# A minibinder against Corynebacterium pyridoxamine 5'-phosphate oxidase

The surface covered on Corynebacterium pyridoxamine 5'-phosphate oxidase comprised several strands, their neighbouring loops and a short helical stretch, with hydrophobic and charged side chains close together. An 89-residue minibinder lay across it.

Target sequence: MDYTEHLSALDILRRNRLVMLTATNTDGALQAQPMAAQKITDDGTVWFFLNTDSDLAKATQHKPEVNLAVAEKGSWISFSGTATLVDDKEKIDQLWSTTVADWFPQGKEDPAVALLKFQTETAKRWDSQTNNDSQTISFNTNQ

Starting binder: SPLTEEEFDEVDRQRVQLVGEYFIAQDLGATPAGLRRFLRHAMAEVAEYLRDHPEEYIRFLQELLTYPGMGPLFNEVVREELARARARQ

Modelled complex:
């Protein structure tokens, strides 16, 4: 595992927390939507708030494979992995912020509040400063 | 002194994030009051980042108003902040 490339990919995500998340909806179509990353951990886990009744929540329960796409000037990154719904009051409390409170009118006790936990398996990066080749970055570790 | 390239890039990222999160908030069912609070919080963070560059903060607000189709609530809140920022100069 290249630790420098691992952290470098996550740094781009940390600078650009608004991502396009692609999932497979229940009709079988790929659908992408903007999502705001609330927490990004060094192991490549990314946390989002969503409504439990949303189409995205249904899509990930149907098929958990998802992609996050992020771009900035001269860099593009595709994160492939899995997403699961997490209904954990302690984790919701931990990630709750004034920004998120503005989004949910009934507050953090609202039964519609849920978390989506994305776990990166691989990332692929295209950078204007690389020698024309994309870089594949694995977040999986062998023990 | 003028903004560095890194500072210009950060302001651009904050603008994109603000606009995208406004859409996310609407999709999550935020009330008009919640949307106003969100916008004020988000703009205040950029104002603090640009506290030594009030002209750049005004430009940031003007750029927010160039987005078509954001609706009257978004435009009203941003115009109110723009007026306040101009009055502080």
């Amino acid at each position: 595992m290249d630790y420098t490339e691992h952290l470098s990919a996550l740094d781009i995500l940390r600078r650009n927390r608004l991502v396009m998340l692609t999932a497979t909806n229940t009709d079988g179509a790929l659908q992408a939507q903007p999502m705001a990353a609330q927490k990004i951990t060094d192991d490549g886990t990314v946390w989002f708030f969503l409504n439990t009744d949303s189409d995205l929540a249904k899509a990930t329960q149907h098929k958990p494979e998802v992609n996050l796409a992020v771009a900035e000037k001269g860099s593009w990154i595709s994160f492939s992995g899995t997403a699961t719904l997490v209904d954990d009051k302690e984790k919701i409390d931990q990630l709750w912020s004034t920004t998120v409170a503005d989004w949910f009118p009934q507050g953090k006790e609202d039964p519609a509040v849920a978390l989506l936990k994305f776990q990166t398996e691989t990332a692929k990066r295209w950078d204007s400063q690389t020698n024309n080749d994309s870089q594949t970055i694995s977040f999986n570790t062998n023990q | 002194s003028p903004l560095t390239e890194e500072e210009f890039d950060e302001v651009d990222r904050q603008r994109v994030q603000l606009v995208g999160e406004y859409f996310i908030a609407q999709d999550l069912g935020a009330t008009p009051a919640g949307l106003r609070r969100f916008l004020r919080h988000a703009m205040a963070e950029v104002a603090e980042y640009l506290r030594d560059h009030p002209e750049e903060y005004i430009r940031f607000l003007q750029e927010l108003l160039t987005y078509p189709g954001m609706g009257p609530l978004f435009n009203e809140v941003v115009r109110e902040e723009l007026a306040r920022a101009r009055a502080r100069q």

On the binder's first helix, Glu21, Ile24, Ala25 and Leu28 gathered around target Trp103, as did Ala30 in the following loop. On its second helix, Arg37, Phe38 and His41 met target Asp102.

All structures and outcomes here were computed, and experiments might show otherwise. Each step changed the best binder so far, called the reference.

## Step 1: p.Gln17Tyr/p.Leu28Asn

Judged against the reference, p.Gln17Tyr/p.Leu28Asn had a looser predicted hold. Binder Gln17 had only grazed target Arg17, whereas tyrosine hydrogen-bonded to the backbone of target Arg15 and Asn16. Asparagine at binder position 28 bonded to the target's Asn51 backbone and still met Trp103 and Phe104, but lost leucine's contact with Leu50. The new bonds may not have repaid placing an amide in a hydrophobic patch.

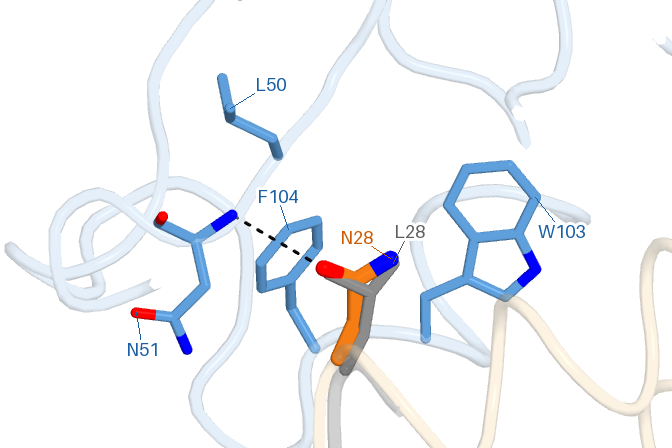
Binder p.Leu28Asn (old side chain gray, new orange) with target Leu50, Asn51, Trp103 and Phe104 (blue). Throughout, dashed lines are the polar contacts of just the one model drawn; the text follows the consensus of the predictions, so the two can differ.

## Step 2: p.Arg13Lys/p.Glu21Pro/p.Ala25Glu/p.Gly34Thr

Modelling placed p.Arg13Lys/p.Glu21Pro/p.Ala25Glu/p.Gly34Thr far below the reference, with no dependable pose. Binder Arg13 had rested against target Arg15, and lysine preserved that pairing of like charges. Proline at 21 could have distorted the first helix, while glutamate at 25 put a charge where alanine had met target Trp103.

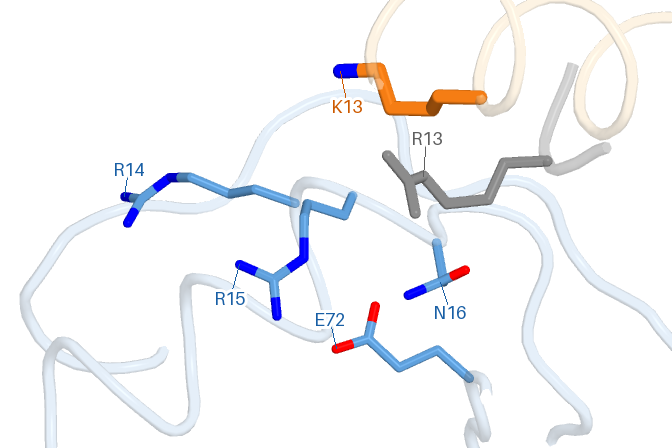
Binder p.Arg13Lys with target Arg14, Arg15, Asn16 and Glu72.

## Step 3: p.Arg13Gln/p.Leu28Tyr

With p.Arg13Gln/p.Leu28Tyr in the binder, predicted affinity fell steeply and the binding mode became uncertain. Glutamine removed the positive charge beside target Arg15, but any benefit was hidden. Tyrosine may have been too bulky for leucine's place among target Leu50, Trp103 and Phe104.

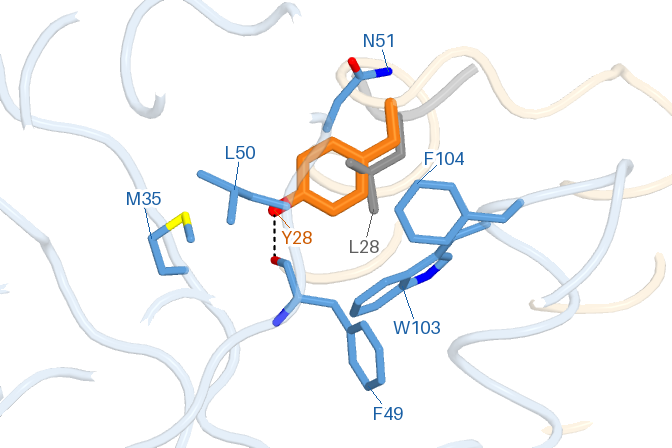
Binder p.Leu28Tyr with target Met35, Phe49, Leu50, Asn51, Trp103 and Phe104.

## Step 4: p.Glu21Lys/p.Ala30Gly

Beside the reference, p.Glu21Lys/p.Ala30Gly had a much looser computed hold and could not be placed reliably. Both original residues had packed against target Trp103. Lysine reversed a charge, and glycine removed a methyl group while making the loop more flexible, so either could have unsettled that contact.

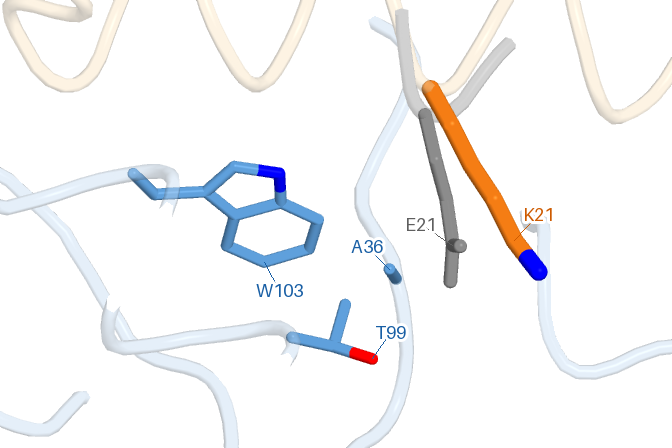
Binder p.Glu21Lys with target Ala36, Thr99 and Trp103.

## Step 5: p.Arg13Thr/p.Glu21Lys/p.Leu28Phe/p.Gly34Asp

The prediction for p.Arg13Thr/p.Glu21Lys/p.Leu28Phe/p.Gly34Asp lay far below the reference and offered no trustworthy complex. Binder Gly34 had sat at the edge of target Asp102, so aspartate there risked repulsion. Phenylalanine kept position 28 hydrophobic but altered its shape, and the charge reversal at 21 recurred.

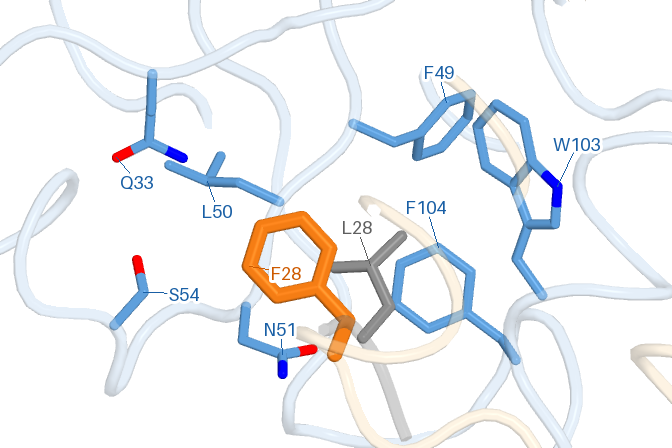
Binder p.Leu28Phe, overlaid on the reference pose, with target Phe49, Leu50, Trp103 and Phe104.

## Step 6: p.Glu5Arg/p.Leu28Glu/p.Ala30Val/p.Arg37Asn

Introducing p.Glu5Arg/p.Leu28Glu/p.Ala30Val/p.Arg37Asn sharply lowered predicted affinity and left the pose unresolved. Neutral asparagine could not reproduce binder Arg37's salt bridge to target Asp102. Glutamate at 28 brought charge to the hydrophobic patch, and arginine at 5 brought a like charge near target Lys73.

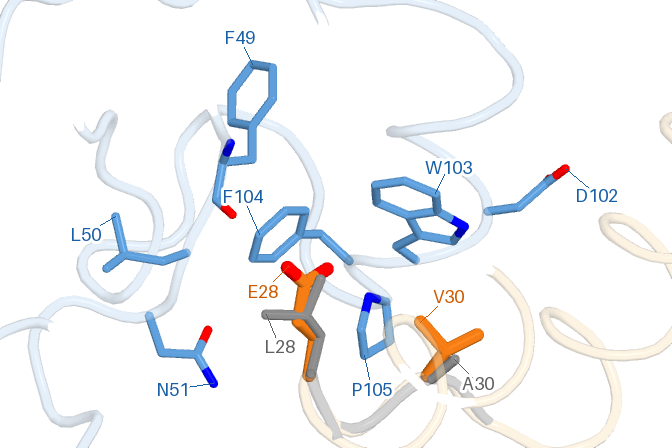
Binder p.Leu28Glu/p.Ala30Val, overlaid on the reference pose, with target Leu50, Asp102, Trp103 and Phe104.

## Step 7: p.Glu21Ile/p.Gly34Arg

Compared with the reference, the modelled hold of p.Glu21Ile/p.Gly34Arg was far weaker, and no convincing arrangement emerged. Branched isoleucine may have fitted poorly where glutamate had lain against target Ala36 and Trp103. Arginine at 34 complemented target Asp102 in charge, but may have lacked room.

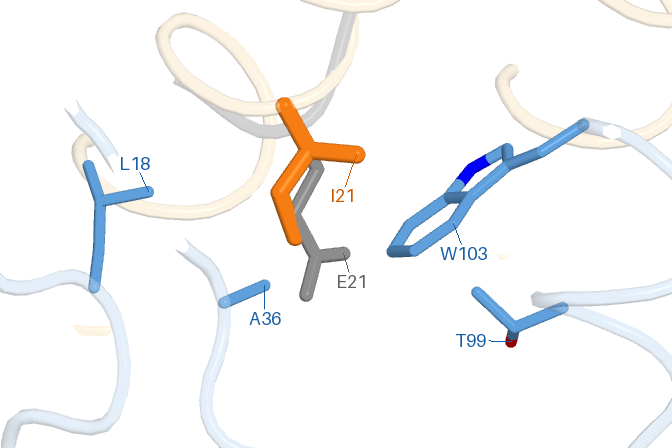
Binder p.Glu21Ile, overlaid on the reference pose, with target Leu18, Ala36, Thr99 and Trp103.

## Step 8: p.Gly20Lys/p.Gly29Val

Calculation put p.Gly20Lys/p.Gly29Val far beneath the reference, without a settled pose. Binder Gly20 had skimmed target Leu18, and Gly29 had skimmed target Trp103 and Pro105. Such light contacts did not necessarily mean spare space: glycine allows close approach and loop conformations that valine resists.

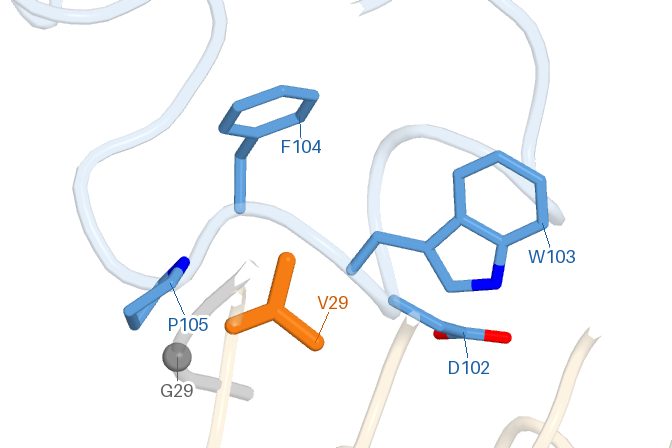
Binder p.Gly29Val, overlaid on the reference pose, with target Asp102, Trp103, Phe104 and Pro105.

## Step 9: p.Gln17Trp/p.Ala25Trp/p.Leu28Ile/p.Ala30Ile

When p.Gln17Trp/p.Ala25Trp/p.Leu28Ile/p.Ala30Ile was introduced, predicted affinity fell. The binder shifted, and its Trp17 packed against target Arg15, Asn16 and Leu18. Binder Trp25 and Ile30 reached target Phe104 and other residues, but lost the Trp103 contacts the alanines had made. Binder Glu21 also left that ring, and Ile28 made only glancing contacts. The added bulk seemed to displace the original fit.

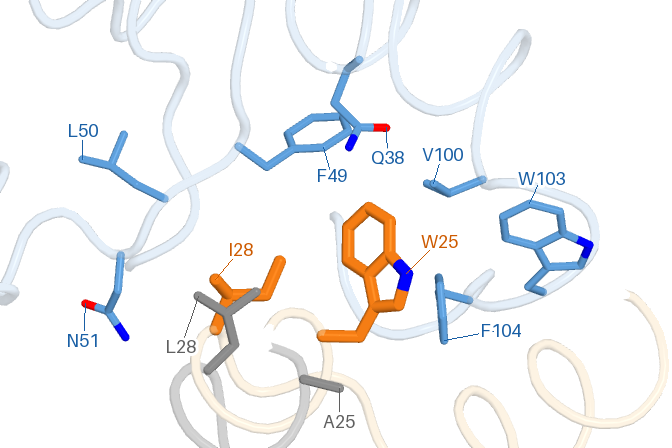
Binder p.Leu28Ile/p.Ala25Trp with target Gln38, Phe49, Leu50, Val100, Trp103 and Phe104.

## Step 10: p.Arg13His/p.Leu28Asn/p.His41Arg/p.Asn75Arg

Against the reference, p.Arg13His/p.Leu28Asn/p.His41Arg/p.Asn75Arg had a far looser predicted hold and no reliable placement. Binder His41 had hydrogen-bonded to target Asp102, while Asn75 had no lasting target contact. Asparagine again replaced hydrophobic Leu28, but it had permitted a pose in step 1, so it was unlikely to be the whole explanation.

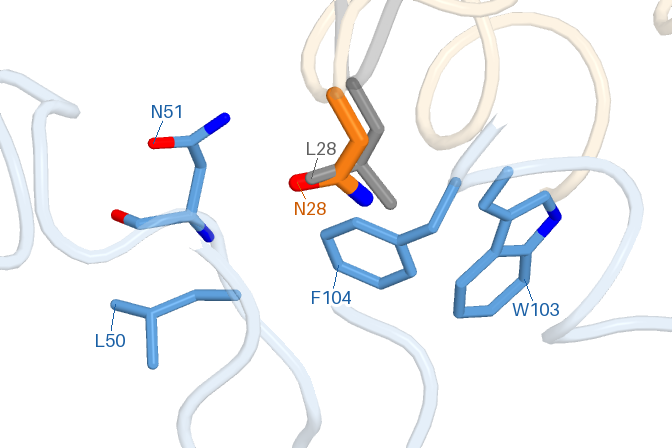
Binder p.Leu28Asn with target Leu50, Asn51, Trp103 and Phe104.

## Step 11: p.Arg13Gln/p.Ala30Ile

Modelling ranked p.Arg13Gln/p.Ala30Ile far below the reference and left its position in doubt. Isoleucine may have crowded target Trp103, consistent with the shifted pose in step 9. Losing binder Arg13's packing against target Arg15 and Asn16 could also have contributed.

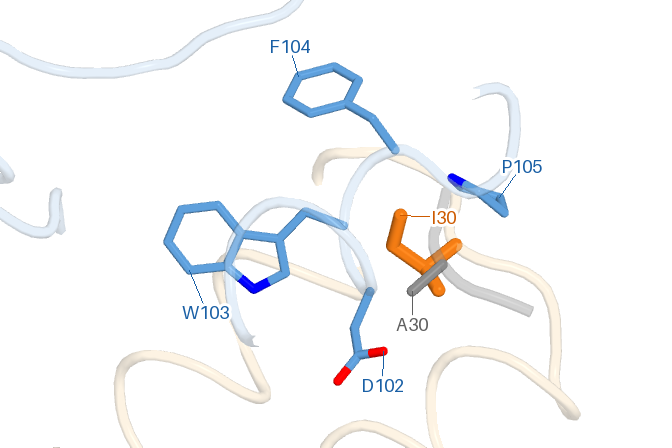
Binder p.Ala30Ile with target Asp102, Trp103, Phe104 and Pro105.

## Step 12: p.Asp9Trp/p.His41Arg

With p.Asp9Trp/p.His41Arg in the binder, predicted affinity rose. Binder Asp9 had made no steady contact, whereas tryptophan packed against target Lys73, whose long aliphatic stem can suit an aromatic ring. At 41, histidine's hydrogen bond to target Asp102 gave way to a salt bridge. The longer arginine also packed against target Thr98 and hydrogen-bonded to its side chain and backbone, although binder Phe38 lost its packing on Asp102.

Either change could have supplied the gain, and both entered the reference. The presence of p.His41Arg in step 10 showed how a combined result could obscure an individual change.

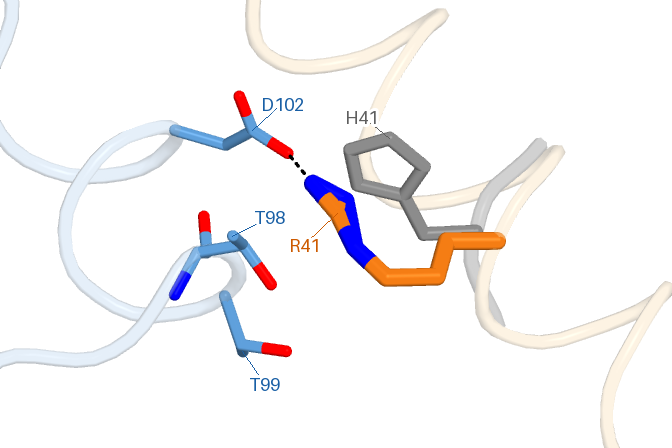
Binder p.His41Arg with target Thr98, Thr99 and Asp102.

## Step 13: p.Glu5Leu/p.Leu28Val/p.Arg37Lys/p.Phe38Arg

Judged against the new reference, p.Glu5Leu/p.Leu28Val/p.Arg37Lys/p.Phe38Arg had a much looser computed hold, with no credible pose. Leucine could not keep binder Glu5's salt bridge to target Lys73, and valine shortened the reach of position 28. Lysine at 37 kept the charge facing target Asp102 but lacked arginine's geometry, while arginine at 38 replaced a ring that had rested on target Thr99.

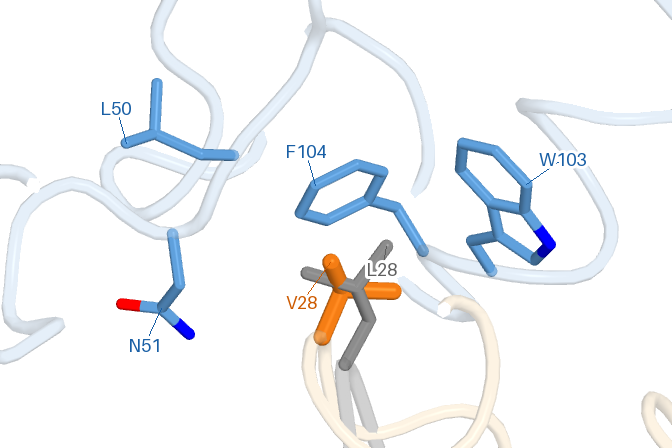
Binder p.Leu28Val with target Leu50, Asn51, Trp103 and Phe104.

## Step 14: p.Trp9Gln/p.Gly29Ile

The prediction placed p.Trp9Gln/p.Gly29Ile far below the reference and gave no clear binding mode. Glutamine removed the ring lying against target Lys73, though the starting binder had docked without it. Suspicion therefore fell more on isoleucine at 29, which, like valine earlier, may have strained the loop beside target Trp103 and Pro105.

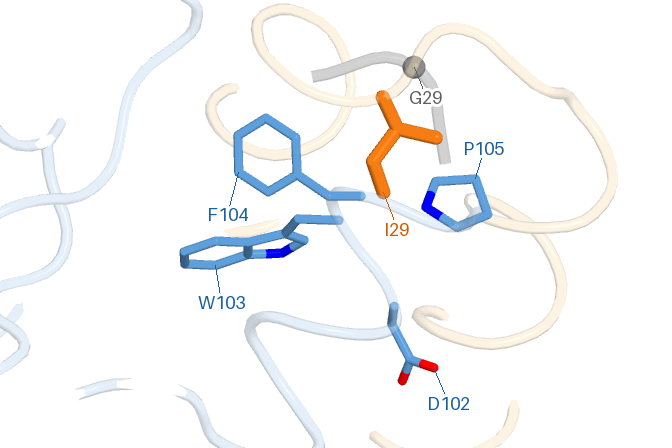
Binder p.Gly29Ile with target Asp102, Trp103, Phe104 and Pro105.

## Step 15: p.Gln17His/p.Ala25Gly/p.Asp27Lys/p.Thr31Ser

Introducing p.Gln17His/p.Ala25Gly/p.Asp27Lys/p.Thr31Ser raised predicted affinity. Where glutamine had merely brushed target Arg17, binder His17 packed against it and hydrogen-bonded to its side chain and backbone. The smaller Gly25 and Ser31 eased away from target Trp103 and Pro105, respectively, and binder Lys27 remained peripheral.

Binder Glu21 gained a salt bridge to target Arg17 and a backbone hydrogen bond with Trp103. Binder Phe23 met target Pro34, while Arg13 lost a salt bridge to target Glu72. The helix may have seated more favorably, but no change was isolated, and the Arg17 bridge had also appeared in the weaker predictions of steps 1 and 9. All four changes were carried forward.

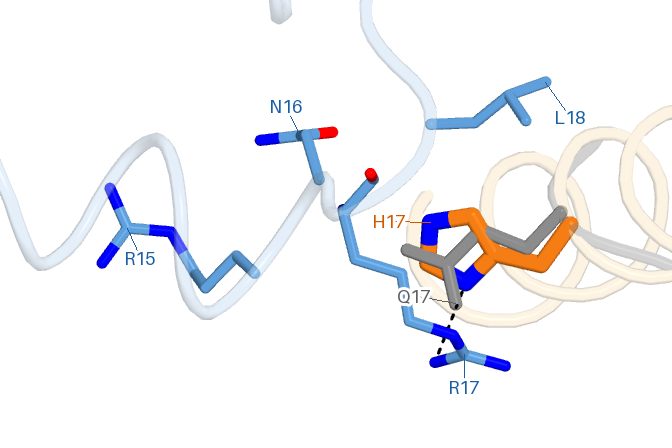
Binder p.Gln17His with target Arg15, Asn16, Arg17 and Leu18.

## Step 16: p.Ala30Lys/p.Arg37Met

Beside this reference, p.Ala30Lys/p.Arg37Met had a far weaker predicted hold and could not be positioned with confidence. Binder Ala30 had packed against target Trp103 and shared a backbone hydrogen bond with it, an arrangement lysine may have crowded. Uncharged methionine could not form Arg37's salt bridge to target Asp102.

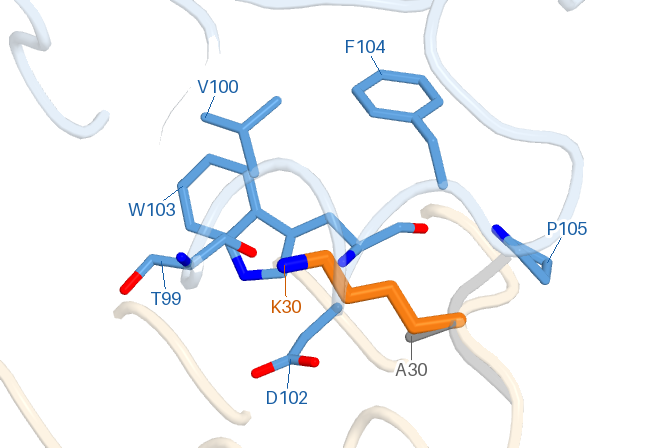
Binder p.Ala30Lys, overlaid on the reference pose, with target Asp102, Trp103, Phe104 and Pro105.

## Step 17: p.Val16Ile/p.Gly34Leu

Modelling put p.Val16Ile/p.Gly34Leu far below the reference, with the pose undetermined. Isoleucine was a modest enlargement of binder Val16, which had packed against target Leu18. Leucine at 34 was the likelier cause, since every variant adding a side chain there, beside target Asp102, had fared similarly.

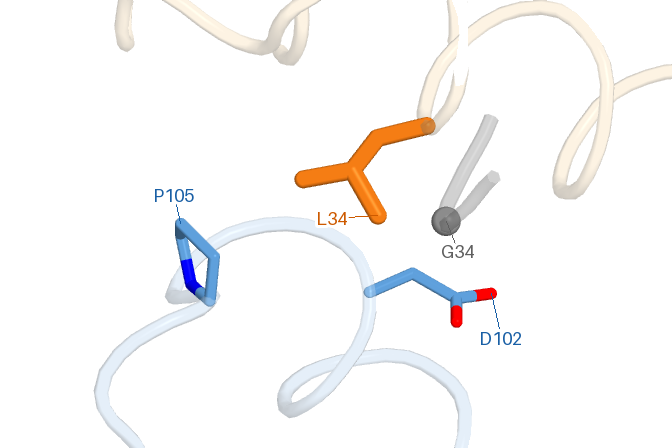
Binder p.Gly34Leu with target Asp102 and Pro105.

## The final binder

The best design came from step 15 and carried p.Asp9Trp/p.Gln17His/p.Ala25Gly/p.Asp27Lys/p.Thr31Ser/p.His41Arg. Its interface was confidently modelled, and its predicted binding was far better than the starting binder's.

Final binder: SPLTEEEFWEVDRQRVHLVGEYFIGQKLGASPAGLRRFLRRAMAEVAEYLRDHPEEYIRFLQELLTYPGMGPLFNEVVREELARARARQ

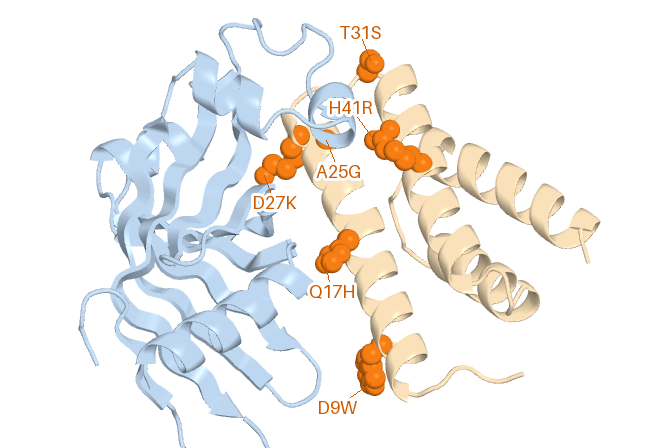
The final complex, with the target pale blue, the binder pale orange and side chains differing from the start as orange spheres.

## What the predictions favored

The predictions favored a close fit around target Trp103, supplied by binder Glu21, hydrophobic Ile24 and Leu28, and small Ala30. At target Asp102 they favored arginines at binder positions 37 and 41, with aromatic Phe38 against target Thr99. Further along the first helix, the best design set hydrogen-bonding His17 and acidic Glu21 against target Arg17, and acidic Glu5 and aromatic Trp9 against target Lys73.

They argued against adding side chains at binder Gly29 or Gly34, enlarging Ala30, or replacing Arg13, Glu21, Leu28 or Arg37, even with similar residues. Because changes always came in groups, these preferences remained inferences. Overall, the predictions favored preserving the compact central fit while extending contacts at its edges.